Tuning a minibinder against a DUF2513 protein

The target is a DUF2513 domain-containing protein from Bacillota, and the sequence used may be just one domain of it: MKLNPDCVRDILLSVESICTCNRIMNYNSDSEDNPKLLRKYPCDEIVYHIQQCDKHGFLVDVNIRIEDEVYYINIKDLSPRGHAFIANIREDDIWNETKSIAEKVGSLSLPILAQIAENVIAERIESQTNLNYQ

The binder, a 69-residue minibinder, starts as: SELERLEAAAEYYFKRVIWAEVKYIKTEDAGENTKKQKRLLKDYVKQYRKAAREEKKLKRQIRAVKAAQ

The predicted pose of the binder on its target:
Amino acid sequence: MKLNPDCVRDILLSVESICTCNRIMNYNSDSEDNPKLLRKYPCDEIVYHIQQCDKHGFLVDVNIRIEDEVYYINIKDLSPRGHAFIANIREDDIWNETKSIAEKVGSLSLPILAQIAENVIAERIESQTNLNYQ
Amino acid sequence: SELERLEAAAEYYFKRVIWAEVKYIKTEDAGENTKKQKRLLKDYVKQYRKAAREEKKLKRQIRAVKAAQ
């Protein structure tokens, strides 16, 4: 499945919003009270992108269980890496620039997307810092 | 350790490749000559590939030693 960056961002935002020391995020494919941001995506798209986020170290304690073709997914938290990434891409103007650059790179993967976002932030900070020190 | 050094080198050059790609795209979008940025990108890709091969080679050697124990 081709990476959908908006699906990644919506998963990470949902985990950040829901997860606390006493609460985990649940996602069930059979149309329950799933996180609001995730209801617009087909289940196979959500499962794929959760697996991508977990594989690349953005999530903590992902459990996926399948019974009678229904997915039951539990996510404990964002990792420190997940928190850093969502902090960079929370704002829409940063996010839109990140996606535009990623499209032009022509090779879309979660590590590349995350590194592009870091570079976008760094360049904006450098521009502001240079103006302040002139 | 040697493995930690090689992992750090591969990660460093990966970040430089992405940085160079971003710079190339921004130079192109500004309508400026991209020859310097294209050469810089090519050089970082070369260094990344070298670092990644060395890391992979050492990991293979470590697995072989552990399997022999």
């Amino acid at each position: 499945m081709k990476l959908n960056p908006d699906c990644v961002r919506d998963i990470l935002l949902s985990v950040e919003s829901i997860c606390t020391c006493n609460r985990i995020m649940n996602y069930n494919s059979d149309s329950e009270d799933n996180p609001k941001l995730l209801r617009k995506y087909p289940c196979d798209e959500i499962v794929y992108h959760i697996q991508q986020c977990d594989k690349h170290g953005f999530l903590v304690d992902v459990n996926i269980r399948i019974e009678d073709e229904v997915y039951y997914i539990n996510i404990k938290d964002l990792s420190p890496r997940g928190h850093a990434f969502i902090a960079n891409i929370r704002e829409d103007d940063i996010w839109n620039e990140t996606k535009s650059i990623a499209e032009k790179v022509g090779s879309l993967s979660l590590p590349i997307l995350a590194q592009i976002a870091e570079n976008v932030i760094a360049e904006r900070i450098e521009s502001q810092t240079n103006l302040n020190y002139q | 350790s040697e493995l930690e050094r090689l992992e750090a080198a591969a990660e460093y050059y990966f970040k430089r490749v992405i940085w160079a790609e971003v710079k190339y795209i921004k130079t192109e979008d500004a309508g400026e000559n991209t020859k310097k940025q294209k050469r810089l990108l090519k050089d970082y890709v070369k260094q990344y590939r070298k670092a990644a091969r060395e890391e992979k080679k050492l990991k293979r050697q470590i697995r072989a030693v552990k399997a022999a124990q």

The site on the target is mostly helical. It includes the nonpolar residues I101, P111, I112, I116 and V120, the polar Q115 and N119, and the charged E97, K104 and E123, along with V105 and G106 in a loop. Every structure and outcome described here comes from computational prediction of the complex and its interface, and none has been measured. Each variant is made from the working design, meaning the best one so far, and is compared with it.

Do I18V and A51I together confer improved recognition of the target?

Prediction: Yes, recognition improves. The starting design has no reliable placement on the target, whereas this variant settles with V18, in the binder's first helix, against target Q115. I51, in the second helix, makes no consistent contact. The shorter valine may fit better than isoleucine, but the changes come together, so neither can take the credit. Both enter the working design.

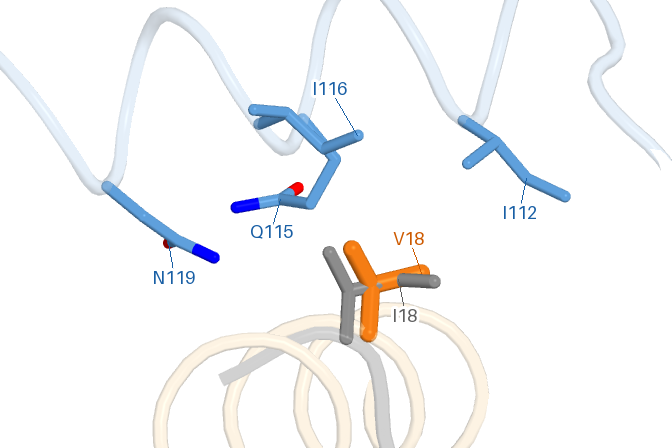
Binder change I18V near target I112, Q115, I116 and N119, with the old side chain in gray, the new one in orange and target residues in blue. In every panel, a dashed line is a polar contact in that particular model; a bond that most other predictions lack is treated as absent in the text.

Judge the variant with V18A and E21A: does predicted binding drop?

Prediction: Yes, it drops sharply. Binder V18 rests on target Q115 and binder E21 on target V105, but with alanine at both positions the complex cannot be modelled with confidence. A lone methyl group probably leaves too little side chain to reach the target at one or both spots. The working design stays as it is.

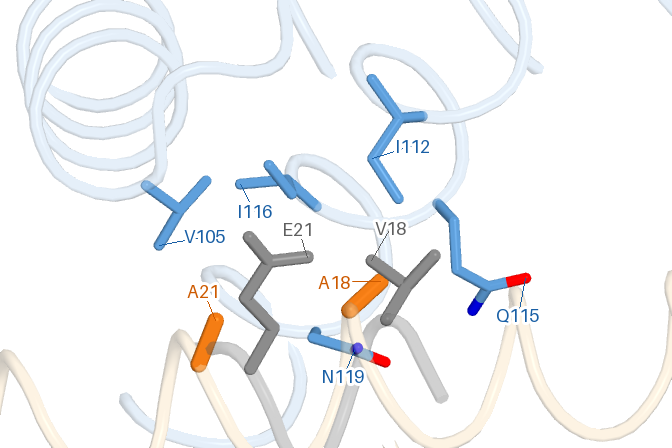
Binder changes V18A and E21A, with target V105, I112, Q115, I116 and N119.

Does F14L help or hurt?

Prediction: It hurts badly. The ring of binder F14, in the first helix, lies against target P111 and I112, and with leucine the binder's position becomes uncertain. Leucine is also hydrophobic, which suggests that shape matters here, as aromatic faces often sit well against proline. F14 stays.

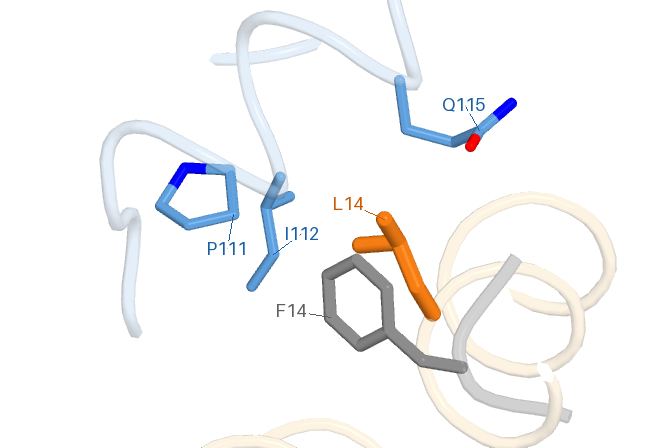
Binder change F14L beside target P111, I112 and Q115.

Is the D29E variant an improvement over the working design?

Prediction: No, it's a step backward. Binder D29, in the first helix, forms a salt bridge with target K104, while the variant gives no dependable arrangement to inspect. Glutamate keeps the negative charge and adds a methylene group, so reach or flexibility may matter as well as charge. The change is dropped.

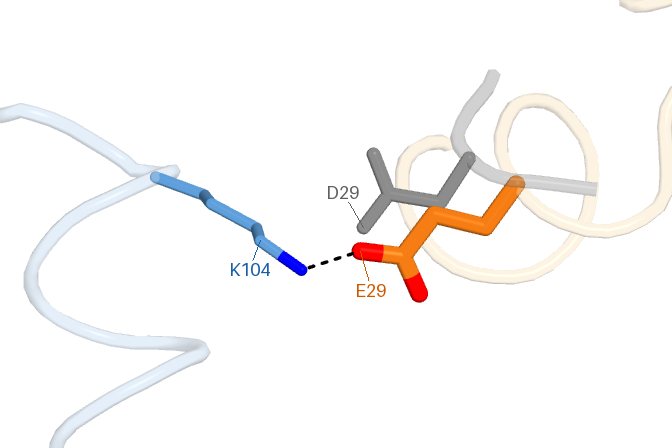
Binder change D29E beside target K104.

Does L41H confer improved recognition of the target?

Prediction: Yes, recognition improves. Position 41 is in the binder's second helix, where neither leucine nor the more polar histidine keeps in touch with the target. The contacts do not explain the gain. H41 joins the working design.

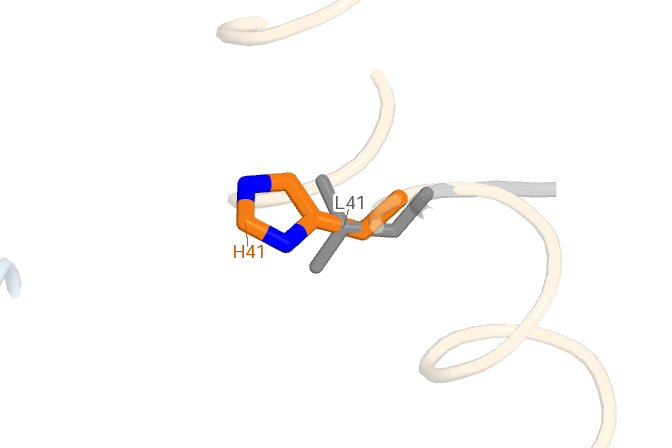
Binder change L41H, with no target residue near enough to draw.

Judge the variant with E21D and D29E: does predicted binding drop?

Prediction: Yes, it drops. Binder D21 still meets target V105, binder E29 still pairs with target K104, and binder V18 even gains contact with target I116. Those contacts offer no clear cause, though exchanging the lengths of the acidic side chains may make their fit less comfortable. Neither change is kept.

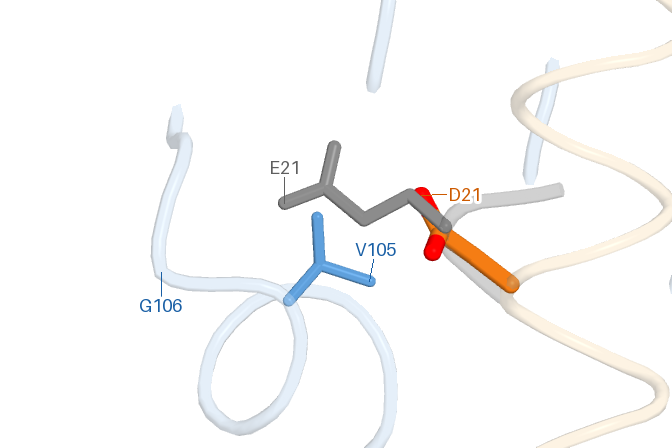
Binder change E21D beside target V105 and G106.

Does V18A combined with E21S help or hurt?

Prediction: It hurts a great deal. In the working design, V18 now touches target I112 as well as Q115, and E21 lies on target V105. The variant has no trustworthy docking position. Serine's hydroxyl does not rescue the pairing with A18, again suggesting that too much side chain has been removed. Both changes are set aside.

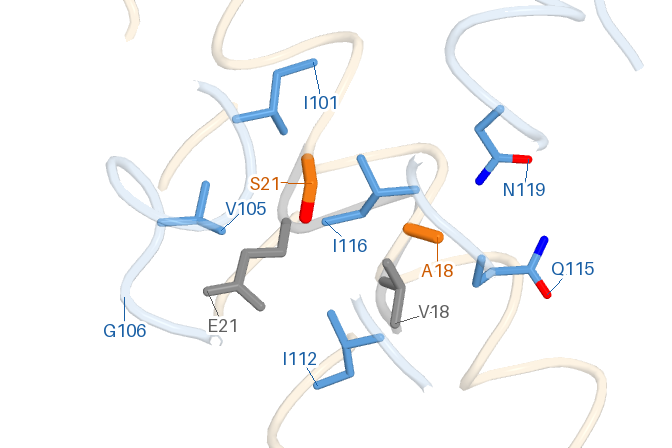
Binder changes V18A and E21S, with target residues including V105, I112, Q115 and I116.

Is the variant with F14M and K15V an improvement over the working design?

Prediction: No, it's a long step backward. Binder F14 covers target P111 and I112, and its neighbour K15 lies along target Q115. With a flexible methionine in place of the ring and a short, branched valine in place of lysine, no clear bound arrangement emerges. Losing the ring could be enough, given F14L, but either change may contribute. Neither carries forward.

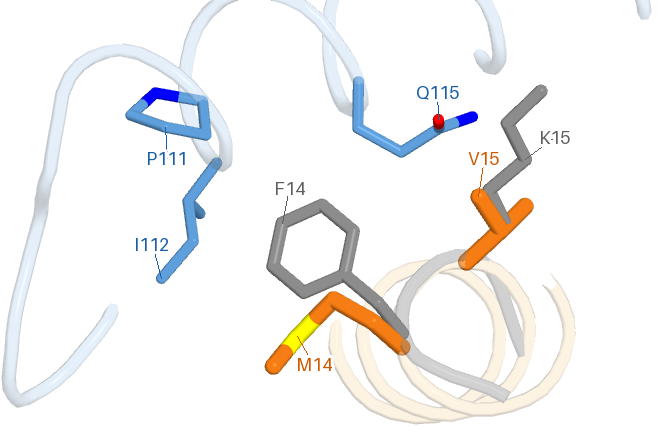
Binder changes F14M and K15V, laid onto the earlier design's pose, with target P111, I112 and Q115.

Do E21D and D29F together confer improved recognition of the target?

Prediction: No, recognition worsens greatly. E21D shortens the binder side chain that meets target V105, and D29F removes the charge that pairs with target K104. The binder can no longer be placed reliably. This pair fares worse than E21D with D29E on the same working design, which suggests that an acid suits position 29 better than an aromatic ring does. The variant is discarded.

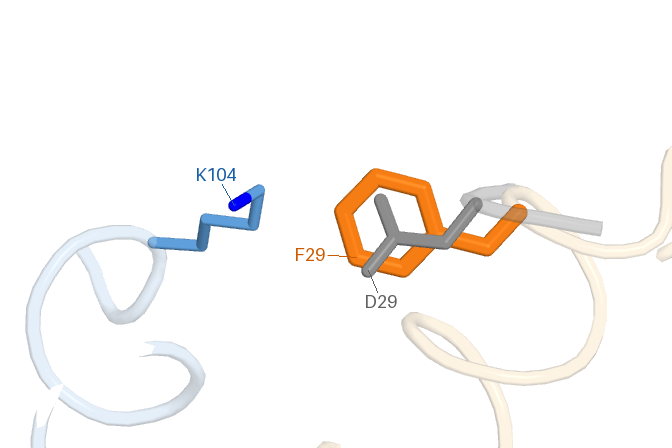
Binder change D29F beside target K104.

Judge the variant with K15N and K23M: does predicted binding drop?

Prediction: Yes, it drops steeply. In the binder's first helix, K15 leans on target Q115 and K23 forms a salt bridge with target E123, but the variant's placement is in doubt. Asparagine lacks lysine's reach and methionine lacks its charge, and either loss could be responsible. Both lysines stay.

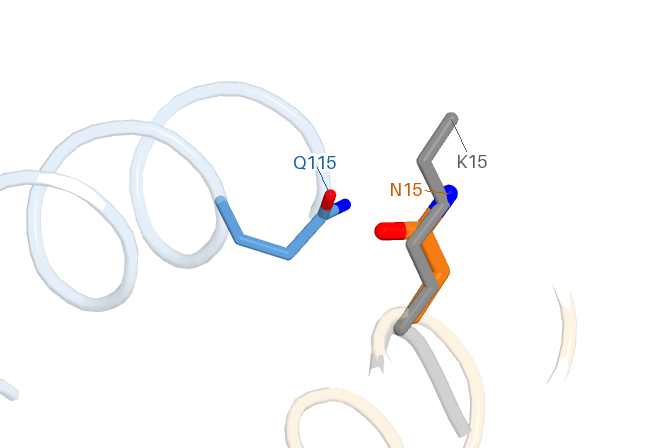
Binder change K15N beside target Q115.

Does K15L help or hurt?

Prediction: It hurts severely. Replacing just the binder lysine that lies against target Q115 is enough to leave the complex poorly defined. A long, unbranched chain with a charged tip plausibly suits this polar neighbour better than a branched hydrocarbon does. K15 is retained.

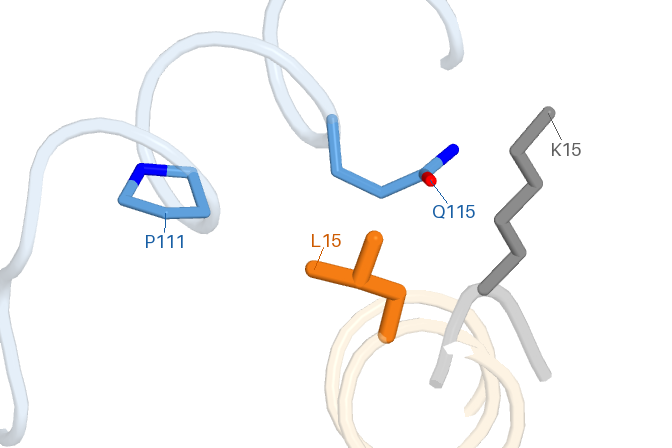
Binder change K15L beside target P111 and Q115.

Is the K26R variant an improvement over the working design?

Prediction: No, it's a step backward. Binder K26, in the first helix, forms salt bridges with target E97 and E123 and also presses against E123. Arginine does all the same things, so the contacts leave the loss unexplained, although its broader charged end may be harder to accommodate. The change is not adopted.

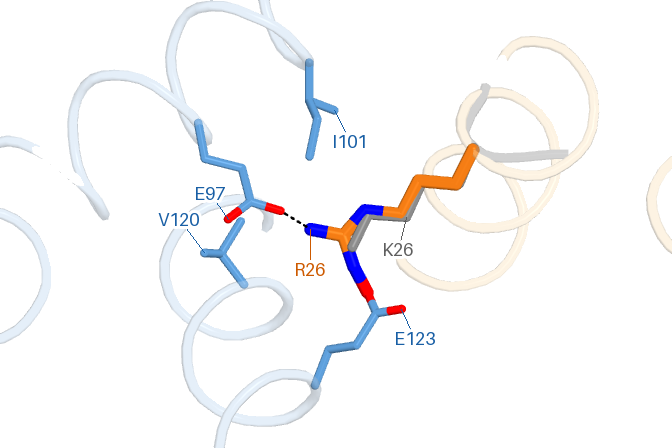
Binder change K26R among target E97, I101, V120 and E123.

Does V18T confer improved recognition of the target?

Prediction: No, recognition becomes much worse. Binder V18 nestles against target I112 and Q115, and with threonine the binder finds no convincing position. Threonine has nearly the shape of valine but exchanges a methyl for a hydroxyl, so the likely cost is burying a polar group beside a nonpolar surface. V18 remains.

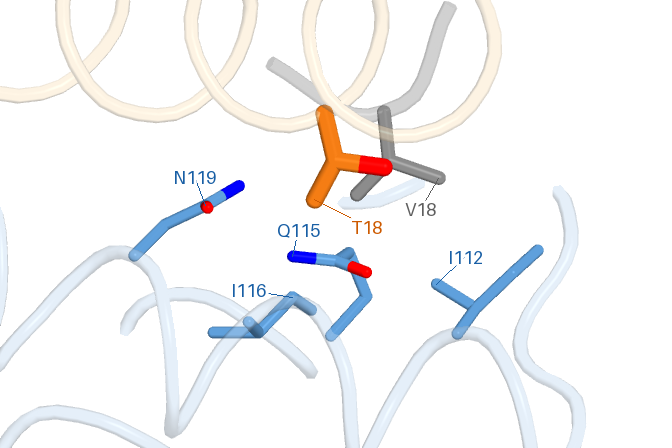
Binder change V18T among target I112, Q115, I116 and N119.

Judge the variant with A10K and E28K: does predicted binding drop?

Prediction: No, it climbs. Both positions are in the binder's first helix, and neither has lasting contact with the target before or after. The added positive charge might complement the target's overall acidity or alter interactions within the binder, but the contacts give no explanation, and the two effects cannot be separated. Both lysines enter the working design.

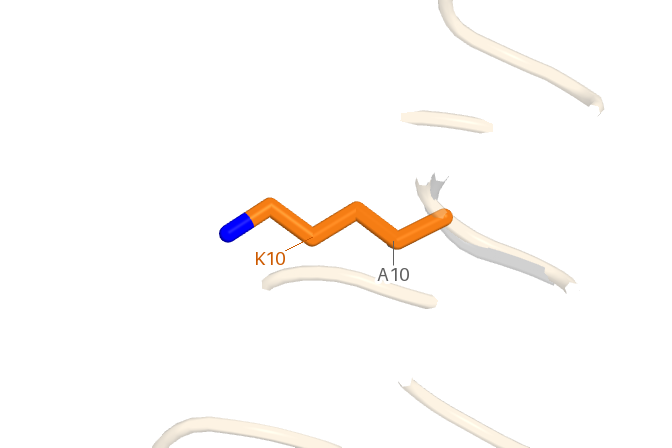
Binder change A10K, with no target residue close enough to show.

Does Q37Y help or hurt?

Prediction: It helps. An amide side chain in the binder's second helix gives way to a larger aromatic one, and neither engages the target consistently. Tyrosine might support the binder's own fold, though the interface offers no evidence for that. Y37 is carried forward.

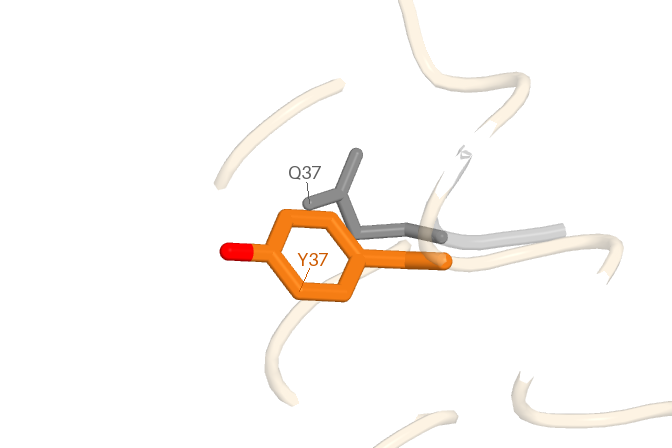
Binder change Q37Y, with no target residue within drawing range.

Is the variant with F14W and E21F an improvement over the working design?

Prediction: No, it's a large step backward. Binder F14 fits against target P111 and I112, and binder E21 against target V105, but with bulkier rings at both positions the docking becomes unreliable. Tryptophan may be too large, or phenylalanine may be a poor substitute for glutamate even beside a valine. Both changes are rejected.

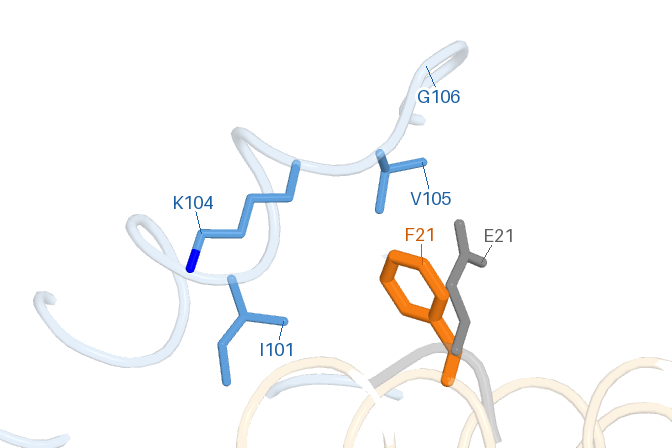
Binder change E21F near target I101, K104, V105 and G106.

Do K15L and D29I together confer improved recognition of the target?

Prediction: No, recognition worsens sharply. Hydrocarbon side chains replace binder K15, which meets target Q115, and binder D29, which pairs with target K104, and the resulting complex is uncertain. Isoleucine cannot form a salt bridge, but K15L alone is already very damaging in an earlier working design, so the share due to D29I is unknown. The working design is unchanged.

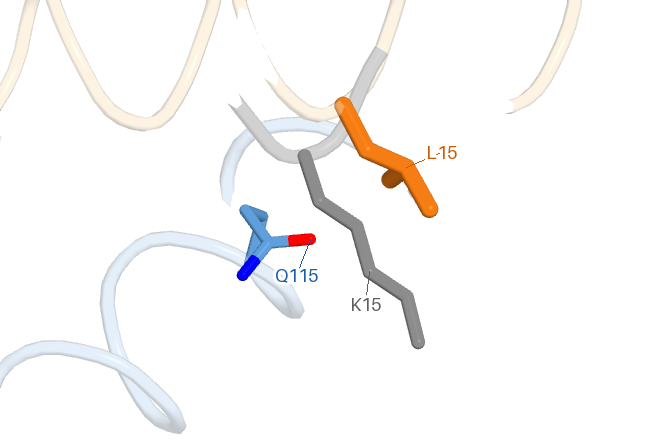
Binder change K15L beside target Q115.

Judge the F14V variant: does predicted binding drop?

Prediction: Yes, it drops a long way. The binder loses the ring that spans target P111 and I112, and with it any well-defined position. Valine is probably too short to cover that patch, and it is also less inclined to form a helix. F14 is kept.

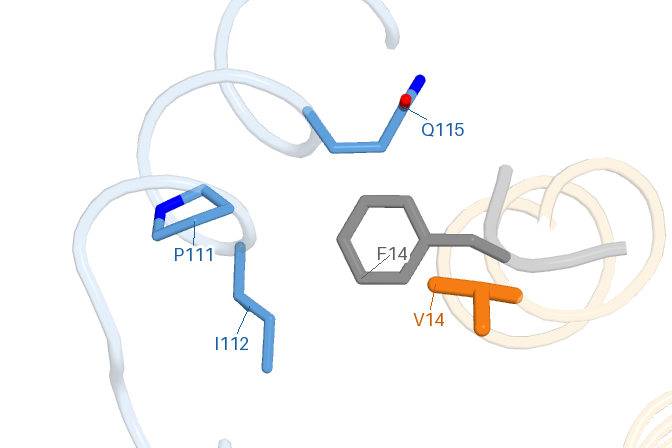
Binder change F14V beside target P111, I112 and Q115.

Does K26M help or hurt?

Prediction: It helps. Binder position 26 gives up its salt bridges with target E97 and E123, but methionine stays against E123 and adds contact with the target's nonpolar I101 and V120. Nearby, binder W19 now meets target N119, and binder V22 gains target I116 and N119. A slim, uncharged side chain seems to let this stretch of helix fit more snugly, outweighing the lost charge pairs that both lysine and arginine offer. M26 is kept.

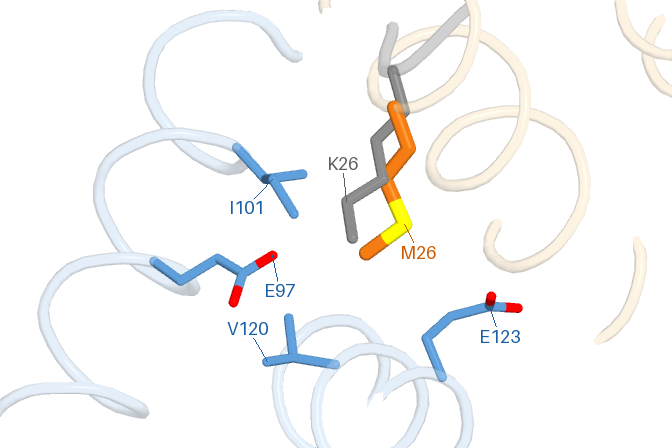
Binder change K26M among target E97, I101, V120 and E123.

The best design overall carries A10K, I18V, K26M, E28K, Q37Y, L41H and A51I. It is predicted to be far better than the start, and its interface is modelled with confidence. Its sequence is: SELERLEAAKEYYFKRVVWAEVKYIMTKDAGENTKKYKRLHKDYVKQYRKIAREEKKLKRQIRAVKAAQ

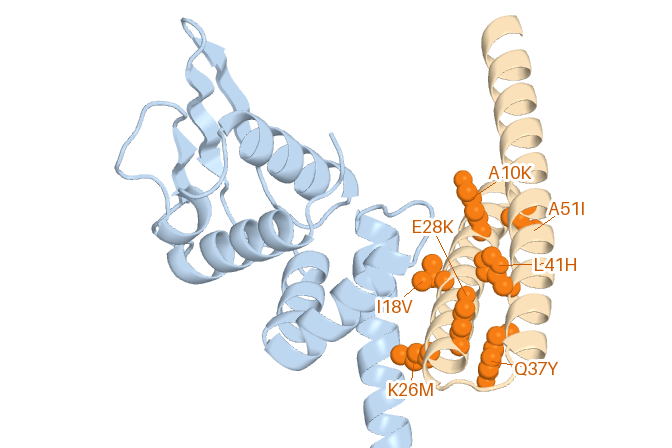
The whole final complex, with the target in pale blue, the binder in pale orange and the side chains that differ from the start as orange spheres.

What does this target want from a binder?

The predictions favor one helix laid along the site, with closely fitted nonpolar side chains. These are binder F14 on target P111 and I112, binder V18 on target I112 and Q115, and binder M26 on target I101, V120 and E123. Binder W19, V22 and I25 extend that surface across target I101, K104, I116 and N119, though no variant tests them.

Around these, the predictions favor lysine at binder position 15 against target Q115, glutamate at 21 against target V105, lysine at 23 paired with target E123, and the short acid aspartate at 29 paired with target K104. The evidence for positions 21 and 23 comes only from combined changes. Positions without direct contact also matter, as binder H41 and Y37 show, for reasons that remain unclear.

The computed results argue against replacing the binder's phenyl ring at 14, making 18 polar, shrinking 18 and 21 together, putting leucine at 15, or substituting a larger residue of the same charge at 26 or 29. They also caution against keeping a salt bridge for its own sake, since at position 26 they prefer a side chain that reaches the target's nonpolar surface.